Reshaping a nanobody against a Staphylococcus aureus EIIA domain

The target is the EIIA type-1 domain of the glucoside-specific EIICBA component of the Staphylococcus aureus phosphotransferase system (PTS). The site spans strands, neighboring loops and a bit of helix, mixing hydrophobic side chains with histidines and aspartates.

Target sequence: DQVFAGKMMGDGVGFIPEKGEIVAPFDGTVKTIFPTKHAIGLESESGVEVLIHIGIDTVKLNGEGFESLINVDEKVTQGQPLMKVNLAYLKAHAPSIVTPMIITN

Starting nanobody (VHH) sequence: EVQLVESGGGVVQPGGSLRLSCAASGFTFSINVDYWYRQAAGIERELIATIFSNGFIAYVDSVKGRFTISRDNSENTMYLQMNSLRAEDTGLYYCARESLGPDGKLYWGQGTLVTVSS

In silico complex, binder last:
């Protein structure tokens, strides 16, 4: 079940992670892993920069529930796991696990 | 240097409306997540609505259909239109901004008071 409450066109999409993993949406390079791990920035091979914001209001979790599987500057391929997410924890401590993707350039 | 300033709070009767504003200044990174929270006396501050710079919007169930969050990027101002207000909506309303630059910090306004009473 995926519910969008905002605009989708031209700016990005949100999704609901089902397996407790955030995966790369394309081949590219990891540009940013936030200190709180709730957001990851990627750059595609064509130069499109995307930020994946895991859940809503999850910066306040201060890293709890997240385990990074990658490092900054690492090359990744589409489908490669980037972040392990404790979905039970996020569902209990965040208002939503919906995960917006934002084009940043 | 970074500042969020709420305005528009006040006293209204049940069923009334208010429009809150949150003016942002001093932010250098343009990709942000903006939030409205509220805090009633003796209760934890709760998130009620969010808007992302790409237009993604979400609400908690208790305000869905009554409140509308919006943003005017040209004025760097976020709004909360509150309709059909109820006594349980009384509280201190905060705006907050999550800057999606490298530091990933959450910044808070000072709050504006909303009182719903007859």
């Amino acid at each position: 079940d995926q519910v969008f409450a905002g605009k989708m066109m031209g700016d990005g999409v949100g999704f609901i992670p089902e397996k407790g993993e955030i995966v790369a949406p394309f081949d590219g390079t990891v540009k940013t892993i936030f200190p709180t791990k709730h957001a990851i920035g990627l750059e595609s091979e064509s130069g499109v920069e995307v930020l994946i914001h895991i859940g809503i209001d999850t910066v306040k979790l201060n890293g709890e529930g997240f385990e990074s599987l990658i490092n900054v500057d690492e090359k990744v391929t589409q489908g490669q796991p980037l972040m392990k997410v404790n979905l039970a924890y996020l569902k209990a401590h965040a208002p939503s696990i919906v995960t917006p993707m934002i084009i940043t350039n | 240097e970074v500042q969020l300033v709420e305005s528009g709070g006040g006293v209204v009767q049940p069923g009334g409306s208010l429009r809150l504003s949150c003016a942002a200044s001093g932010f250098t990174f343009s990709i942000n997540v903006d939030y409205w929270y509220r805090q009633a006396a003796g209760i934890e501050r709760e998130l009620i609505a969010t808007i992302f710079s790409n237009g993604f919007i979400a609400y908690v169930d208790s305000v869905k259909g009554r409140f509308t969050i919006s943003r005017d990027n040209s004025e760097n101002t976020m709004y909360l239109q509150m309709n059909s207000l109820r006594a349980e909506d009384t509280g201190l309303y905060y705006c907050a901004r999550e800057s999606l630059g490298p530091d990933g910090k959450l910044y808070w306004g000072q709050g504006t008071l909303v009182t719903v009473s007859s």

Residues are numbered sequentially along each chain, without an antibody numbering scheme. Every structure and binding change here is computed rather than measured.

1. What do F56Y and I57L in CDR2 do alongside G101W in CDR3? The binder's Phe56 rests on target Val98 and Pro100, while its Ile57 grazes target Ala5 and Gly6, and its Gly101 grazes target Phe34. Result: predicted binding is weaker, so the starting design remains the running best. Tyr56 adds target Gly12 and Val13 to its partners, but Leu57 and Trp101 make only faint contact. The binder's backbone gains hydrogen bonds to target Asp11 and Gly12, while its Asn54 loses one to the backbone of target Met101. CDR2 may be settling less favorably, though no single substitution can be blamed.

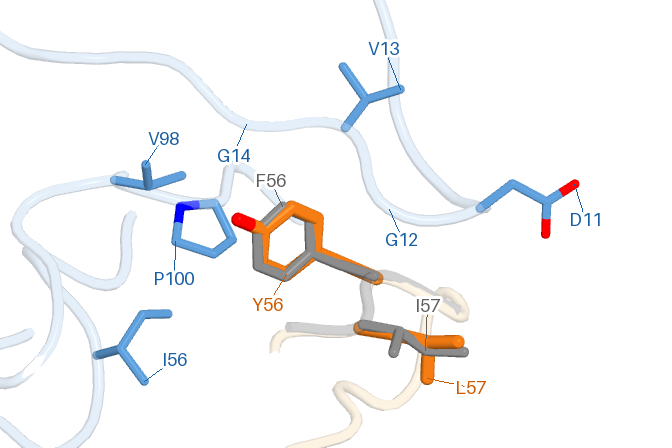
F56Y and I57L near target Gly12, Val13, Val98 and Pro100, with old side chains in gray, new ones in orange and target residues in blue. The close-ups each come from a single predicted structure, whose polar contacts are dashed; the text goes by what most predictions agree on, which may be fewer bonds.

2. How does L106Q fare? The binder's Leu106, in CDR3, lies against target Val59 and Lys60. Result: predicted binding is about the same, and the substitution is not kept. Glutamine retains target Val59 but loses Lys60, while new packing appears elsewhere on target Met8 and Val13. A fully hydrophobic side chain seems unnecessary here.

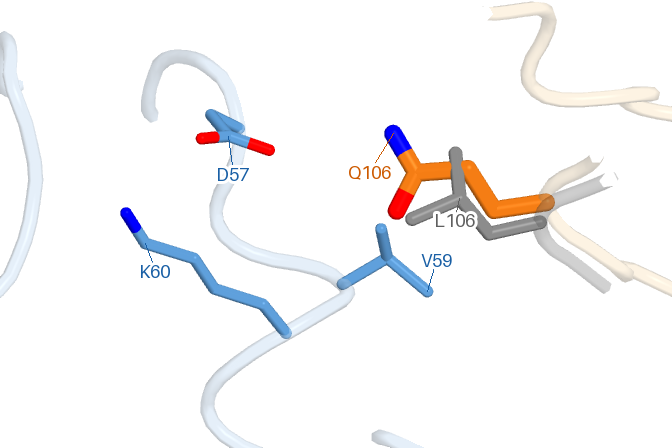
L106Q beside target Asp57, Val59 and Lys60.

3. What happens when CDR3 takes E98S, P102F and L106M? The binder's Glu98 hydrogen-bonds to target His38 and His53 and leans on Val59. Its Pro102 brushes target Pro35, and its Leu106 meets target Val59 and Lys60. Result: predicted binding is far weaker, and the mutant is dropped. It cannot be placed reliably on the target, so its contacts are unknown. Serine is probably too short to reach the histidines, but either of the other substitutions could also be responsible.

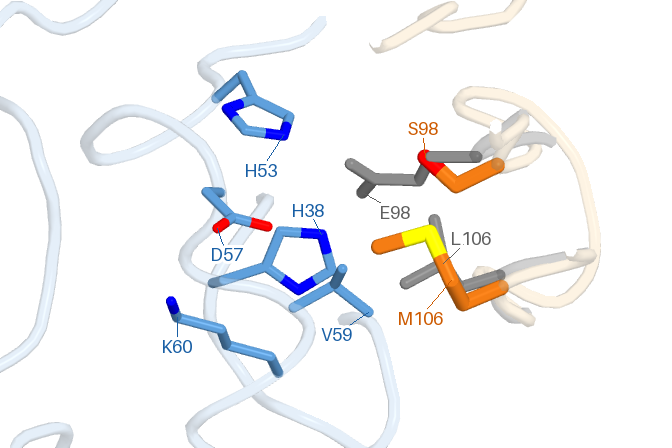
E98S and L106M with target His38, His53, Val59 and Lys60.

4. What about I57T and A58Y in CDR2, with L106Y in CDR3? The binder's Ile57 and Ala58 only skim the target around Ala5, and its Leu106 sits on target Val59 and Lys60. Result: predicted binding is stronger, and this mutant becomes the running best. Tyr58 lies against target Ile56, Pro95 and Ser96 and hydrogen-bonds to the Pro95 backbone. Tyr106 keeps target Val59 and adds a hydrogen bond to Asp57. Thr57 has no lasting contact, and the binder's Asn54 loses its bond to target Met101. The tyrosines plausibly help by pairing a broad ring with a hydroxyl, but this mutant cannot separate the substitutions.

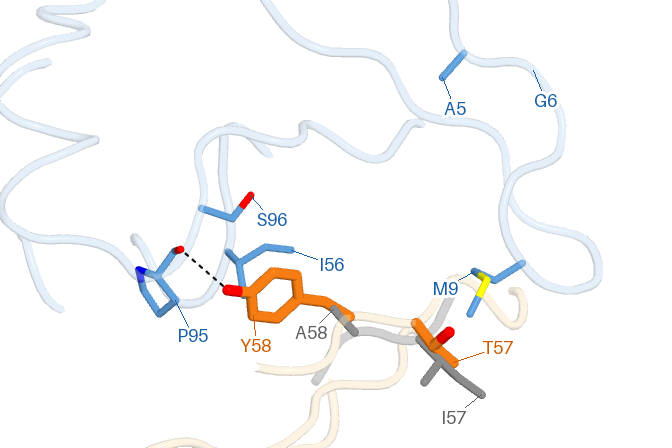
A58Y and I57T among target Ala5, Ile56, Pro95 and Ser96.

5. What follows from a valine in each CDR, through I31V, T50V and E98V? The binder's Ile31 lightly touches target Thr104, its Thr50 rests on target Ile56, and its Glu98 bonds to target His38 and His53. Result: there is little change in predicted binding, and the running best stands. Val31 sits more snugly on target Thr104, Val50 only grazes target Ile56, and Val98 cannot make the histidine bonds. New packing elsewhere, on target Phe4, Ala5 and Asp11, may offset those losses.

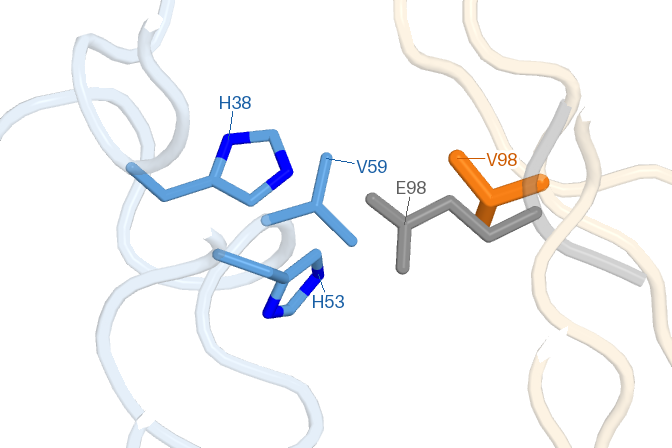
E98V beside target His38, His53 and Val59.

6. Does S53Y change anything? The binder's Ser53, in CDR2, has no consistent partner on the target. Result: predicted binding holds level, so serine stays. The tyrosine only just reaches target Ile102 and Ile103, and contacts elsewhere are both gained and lost. Its ring probably buries too little surface to matter.

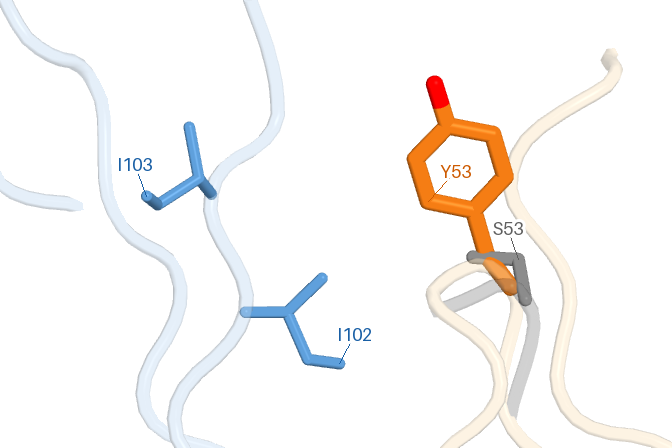
S53Y near target Ile102 and Ile103.

7. What is the effect of Y106E? In CDR3, the binder's Tyr106 hydrogen-bonds to target Asp57 and lies against Val59. Result: predicted binding is essentially unchanged, and tyrosine is retained. Glu106 puts a negative charge near target Asp57, which would ordinarily be unfavorable. New hydrogen bonds from the binder's Tyr35 and Asn54 to the target backbone may compensate, and the tyrosine's contacts appear dispensable.

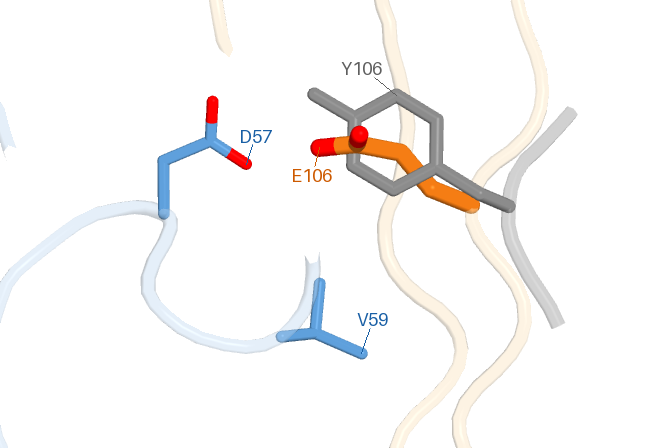
Y106E next to target Asp57 and Val59.

8. How do T50F and F52H in CDR2 combine with L100H in CDR3? The binder's Thr50 touches target Ile56, and its Phe52 nestles among target His53, Ile56, Pro100 and Ile102. Its Leu100 meets target Phe34, Leu51 and His53. Result: far weaker predicted binding rules this mutant out. No dependable bound arrangement emerges. Polar histidines may suit these largely hydrophobic patches poorly, or the bulky Phe50 may crowd its neighbors.

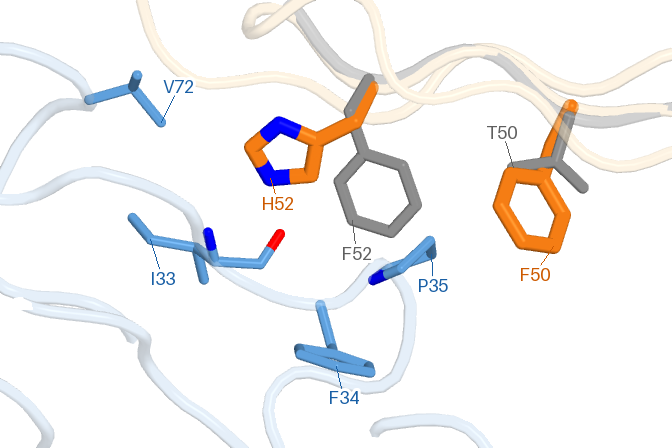
F52H and T50F, with the old binder overlaid on the new pose, near target Ile33, Phe34, Pro35 and Val72.

9. What if CDR2 takes F52W, T57F and Y58H? The binder's Phe52 covers target His53, Ile56, Pro100 and Ile102, its Thr57 has no regular partner, and its Tyr58 engages target Ile56, Pro95 and Ser96. Result: predicted binding weakens, leaving the running best in place. Trp52 loses target Ile56, Phe57 finds target Met9, and His58 shifts to target Met8 and Val98, giving up the Pro95 backbone bond. The losses around target Ile56 and Pro95 may outweigh the gains.

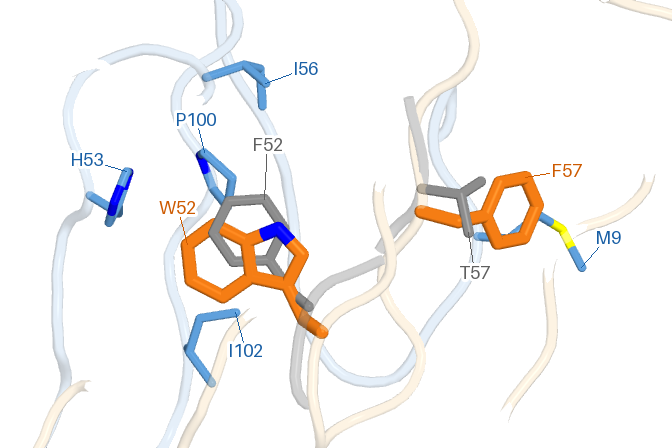
F52W and T57F with target Met9, His53, Ile56, Pro100 and Ile102.

10. What does G101T do? The binder's Gly101, in CDR3, makes glancing contact with target Phe34. Result: predicted binding is slightly stronger, and the substitution joins the running best. Threonine touches that residue just as lightly, so the contacts do not explain the gain. One possibility is that replacing flexible glycine steadies the loop.

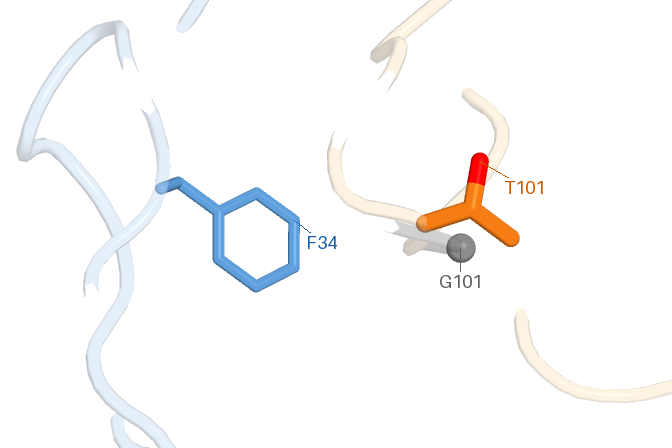
G101T beside target Phe34.

11. How does the interface respond to Y35N? The binder's Tyr35, in CDR1, leans on target Asp57. Result: with slightly stronger predicted binding, this mutant becomes the running best. Asn35 makes no persistent target contact, so no new interaction accounts for the change. A smaller side chain might leave more room around the aspartate, which hydrogen-bonds to the binder's Tyr37 and Tyr106.

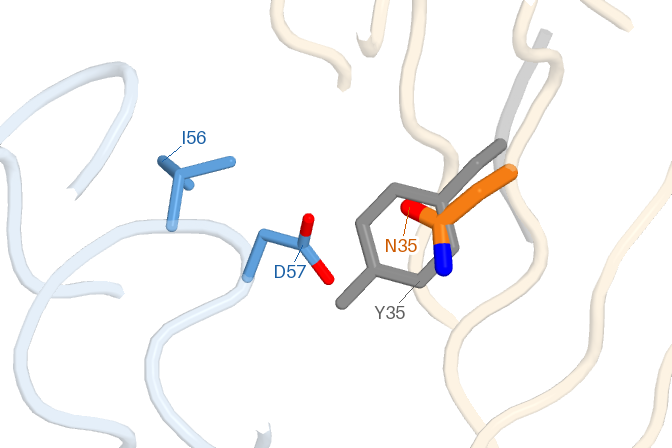
Y35N near target Ile56 and Asp57.

12. What comes of F52Q in CDR2 with L100A and Y106M in CDR3? The binder's Phe52 sits among target His53, Ile56, Pro100 and Ile102, its Leu100 against target Phe34 and Leu51, and its Tyr106 at target Asp57 and Val59. Result: predicted binding is much weaker, and none of the substitutions is kept. Gln52 loses target His53 and Ile56, Ala100 loses target Leu51, and Met106 only skims the tyrosine's former partners. Because position 106 has tolerated other changes, reduced hydrophobic packing at 52 and 100 is the likelier cause.

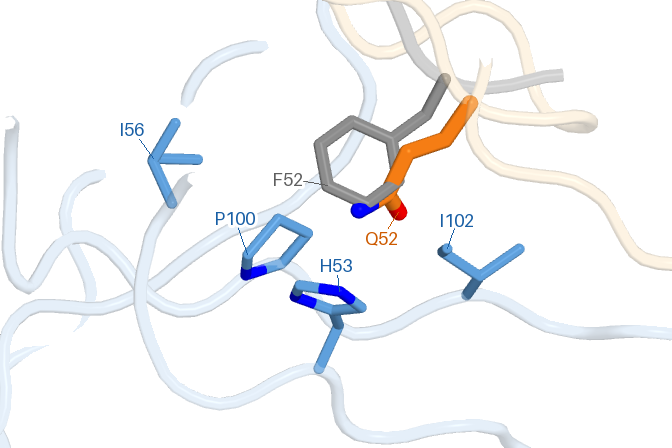
F52Q among target His53, Ile56, Pro100 and Ile102.

13. What does E98L do on its own? The binder's Glu98 links CDR3 to target His38 and His53 through hydrogen bonds and also touches Val59. Result: predicted binding becomes far weaker, so glutamate stays. The mutant's placement is too uncertain to assign contacts. Leucine cannot bond to the histidines, but neither can the valine tolerated in mutant 5. Leucine's greater bulk, or the other differences between those mutants, may therefore matter too.

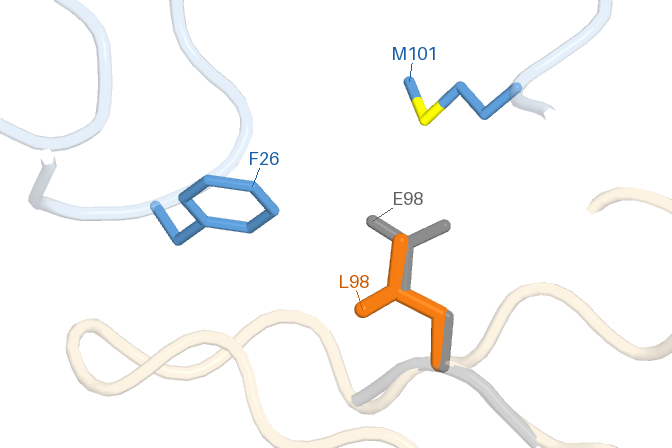
E98L, with the old binder overlaid on the new pose, near target Phe26 and Met101.

14. How does F56Y behave alone? In CDR2, the binder's Phe56 now contacts target Met9, Gly14, Val98 and Pro100. Result: predicted binding hardly moves, and phenylalanine stays. Tyr56 keeps target Val98 and Pro100 and trades Met9 and Gly14 for Val13. New hydrogen bonds elsewhere, to target Asp11 and Lys60, bring no net benefit. The ring seems to work with or without a hydroxyl, hinting that mutant 1 suffers from its other substitutions or its different background.

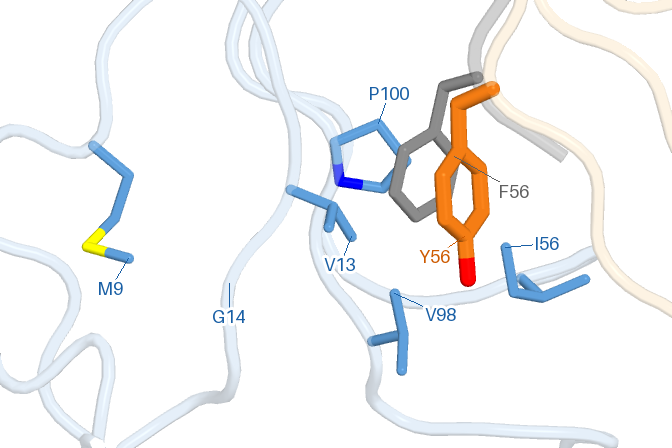
F56Y with target Met9, Val13, Gly14, Val98 and Pro100.

The best design overall is mutant 11, carrying Y35N, I57T, A58Y, G101T and L106Y. Its predicted binding is far stronger than the starting nanobody's, with moderate confidence in the modelled interface.

Final sequence: EVQLVESGGGVVQPGGSLRLSCAASGFTFSINVDNWYRQAAGIERELIATIFSNGFTYYVDSVKGRFTISRDNSENTMYLQMNSLRAEDTGLYYCARESLTPDGKYYWGQGTLVTVSS

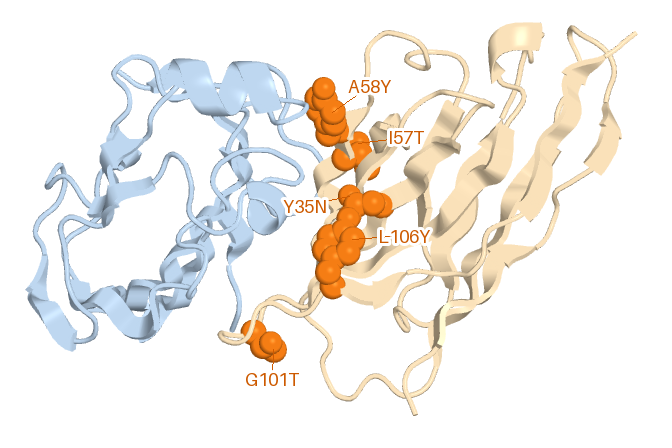
The final complex, with the target in pale blue, the binder in pale orange and side chains that differ from the start as orange spheres.

What does this target want from a binder? The predictions favor an aromatic CDR2: Phe52 on target His53, Ile56, Pro100 and Ile102, phenylalanine or tyrosine at 56 over target Val98 and Pro100, and Tyr58 reaching the backbone of target Pro95. In CDR3 they favor a hydrophobic Leu100 against target Phe34 and Leu51, and Glu98 bonding to target His38 and His53. The binder's framework Tyr37 and Leu47 flank target Asp57, joined by Tyr106 at a fairly forgiving position. Asn35 and Thr101 in the binder each give a small predicted gain.

The predictions argue against leucine at binder position 98. They also discourage replacing the binder's Phe52, Tyr58 or Leu100, although that evidence comes only from combined substitutions. Above all, they favor keeping positions 52 and 100 hydrophobic and close to their starting size.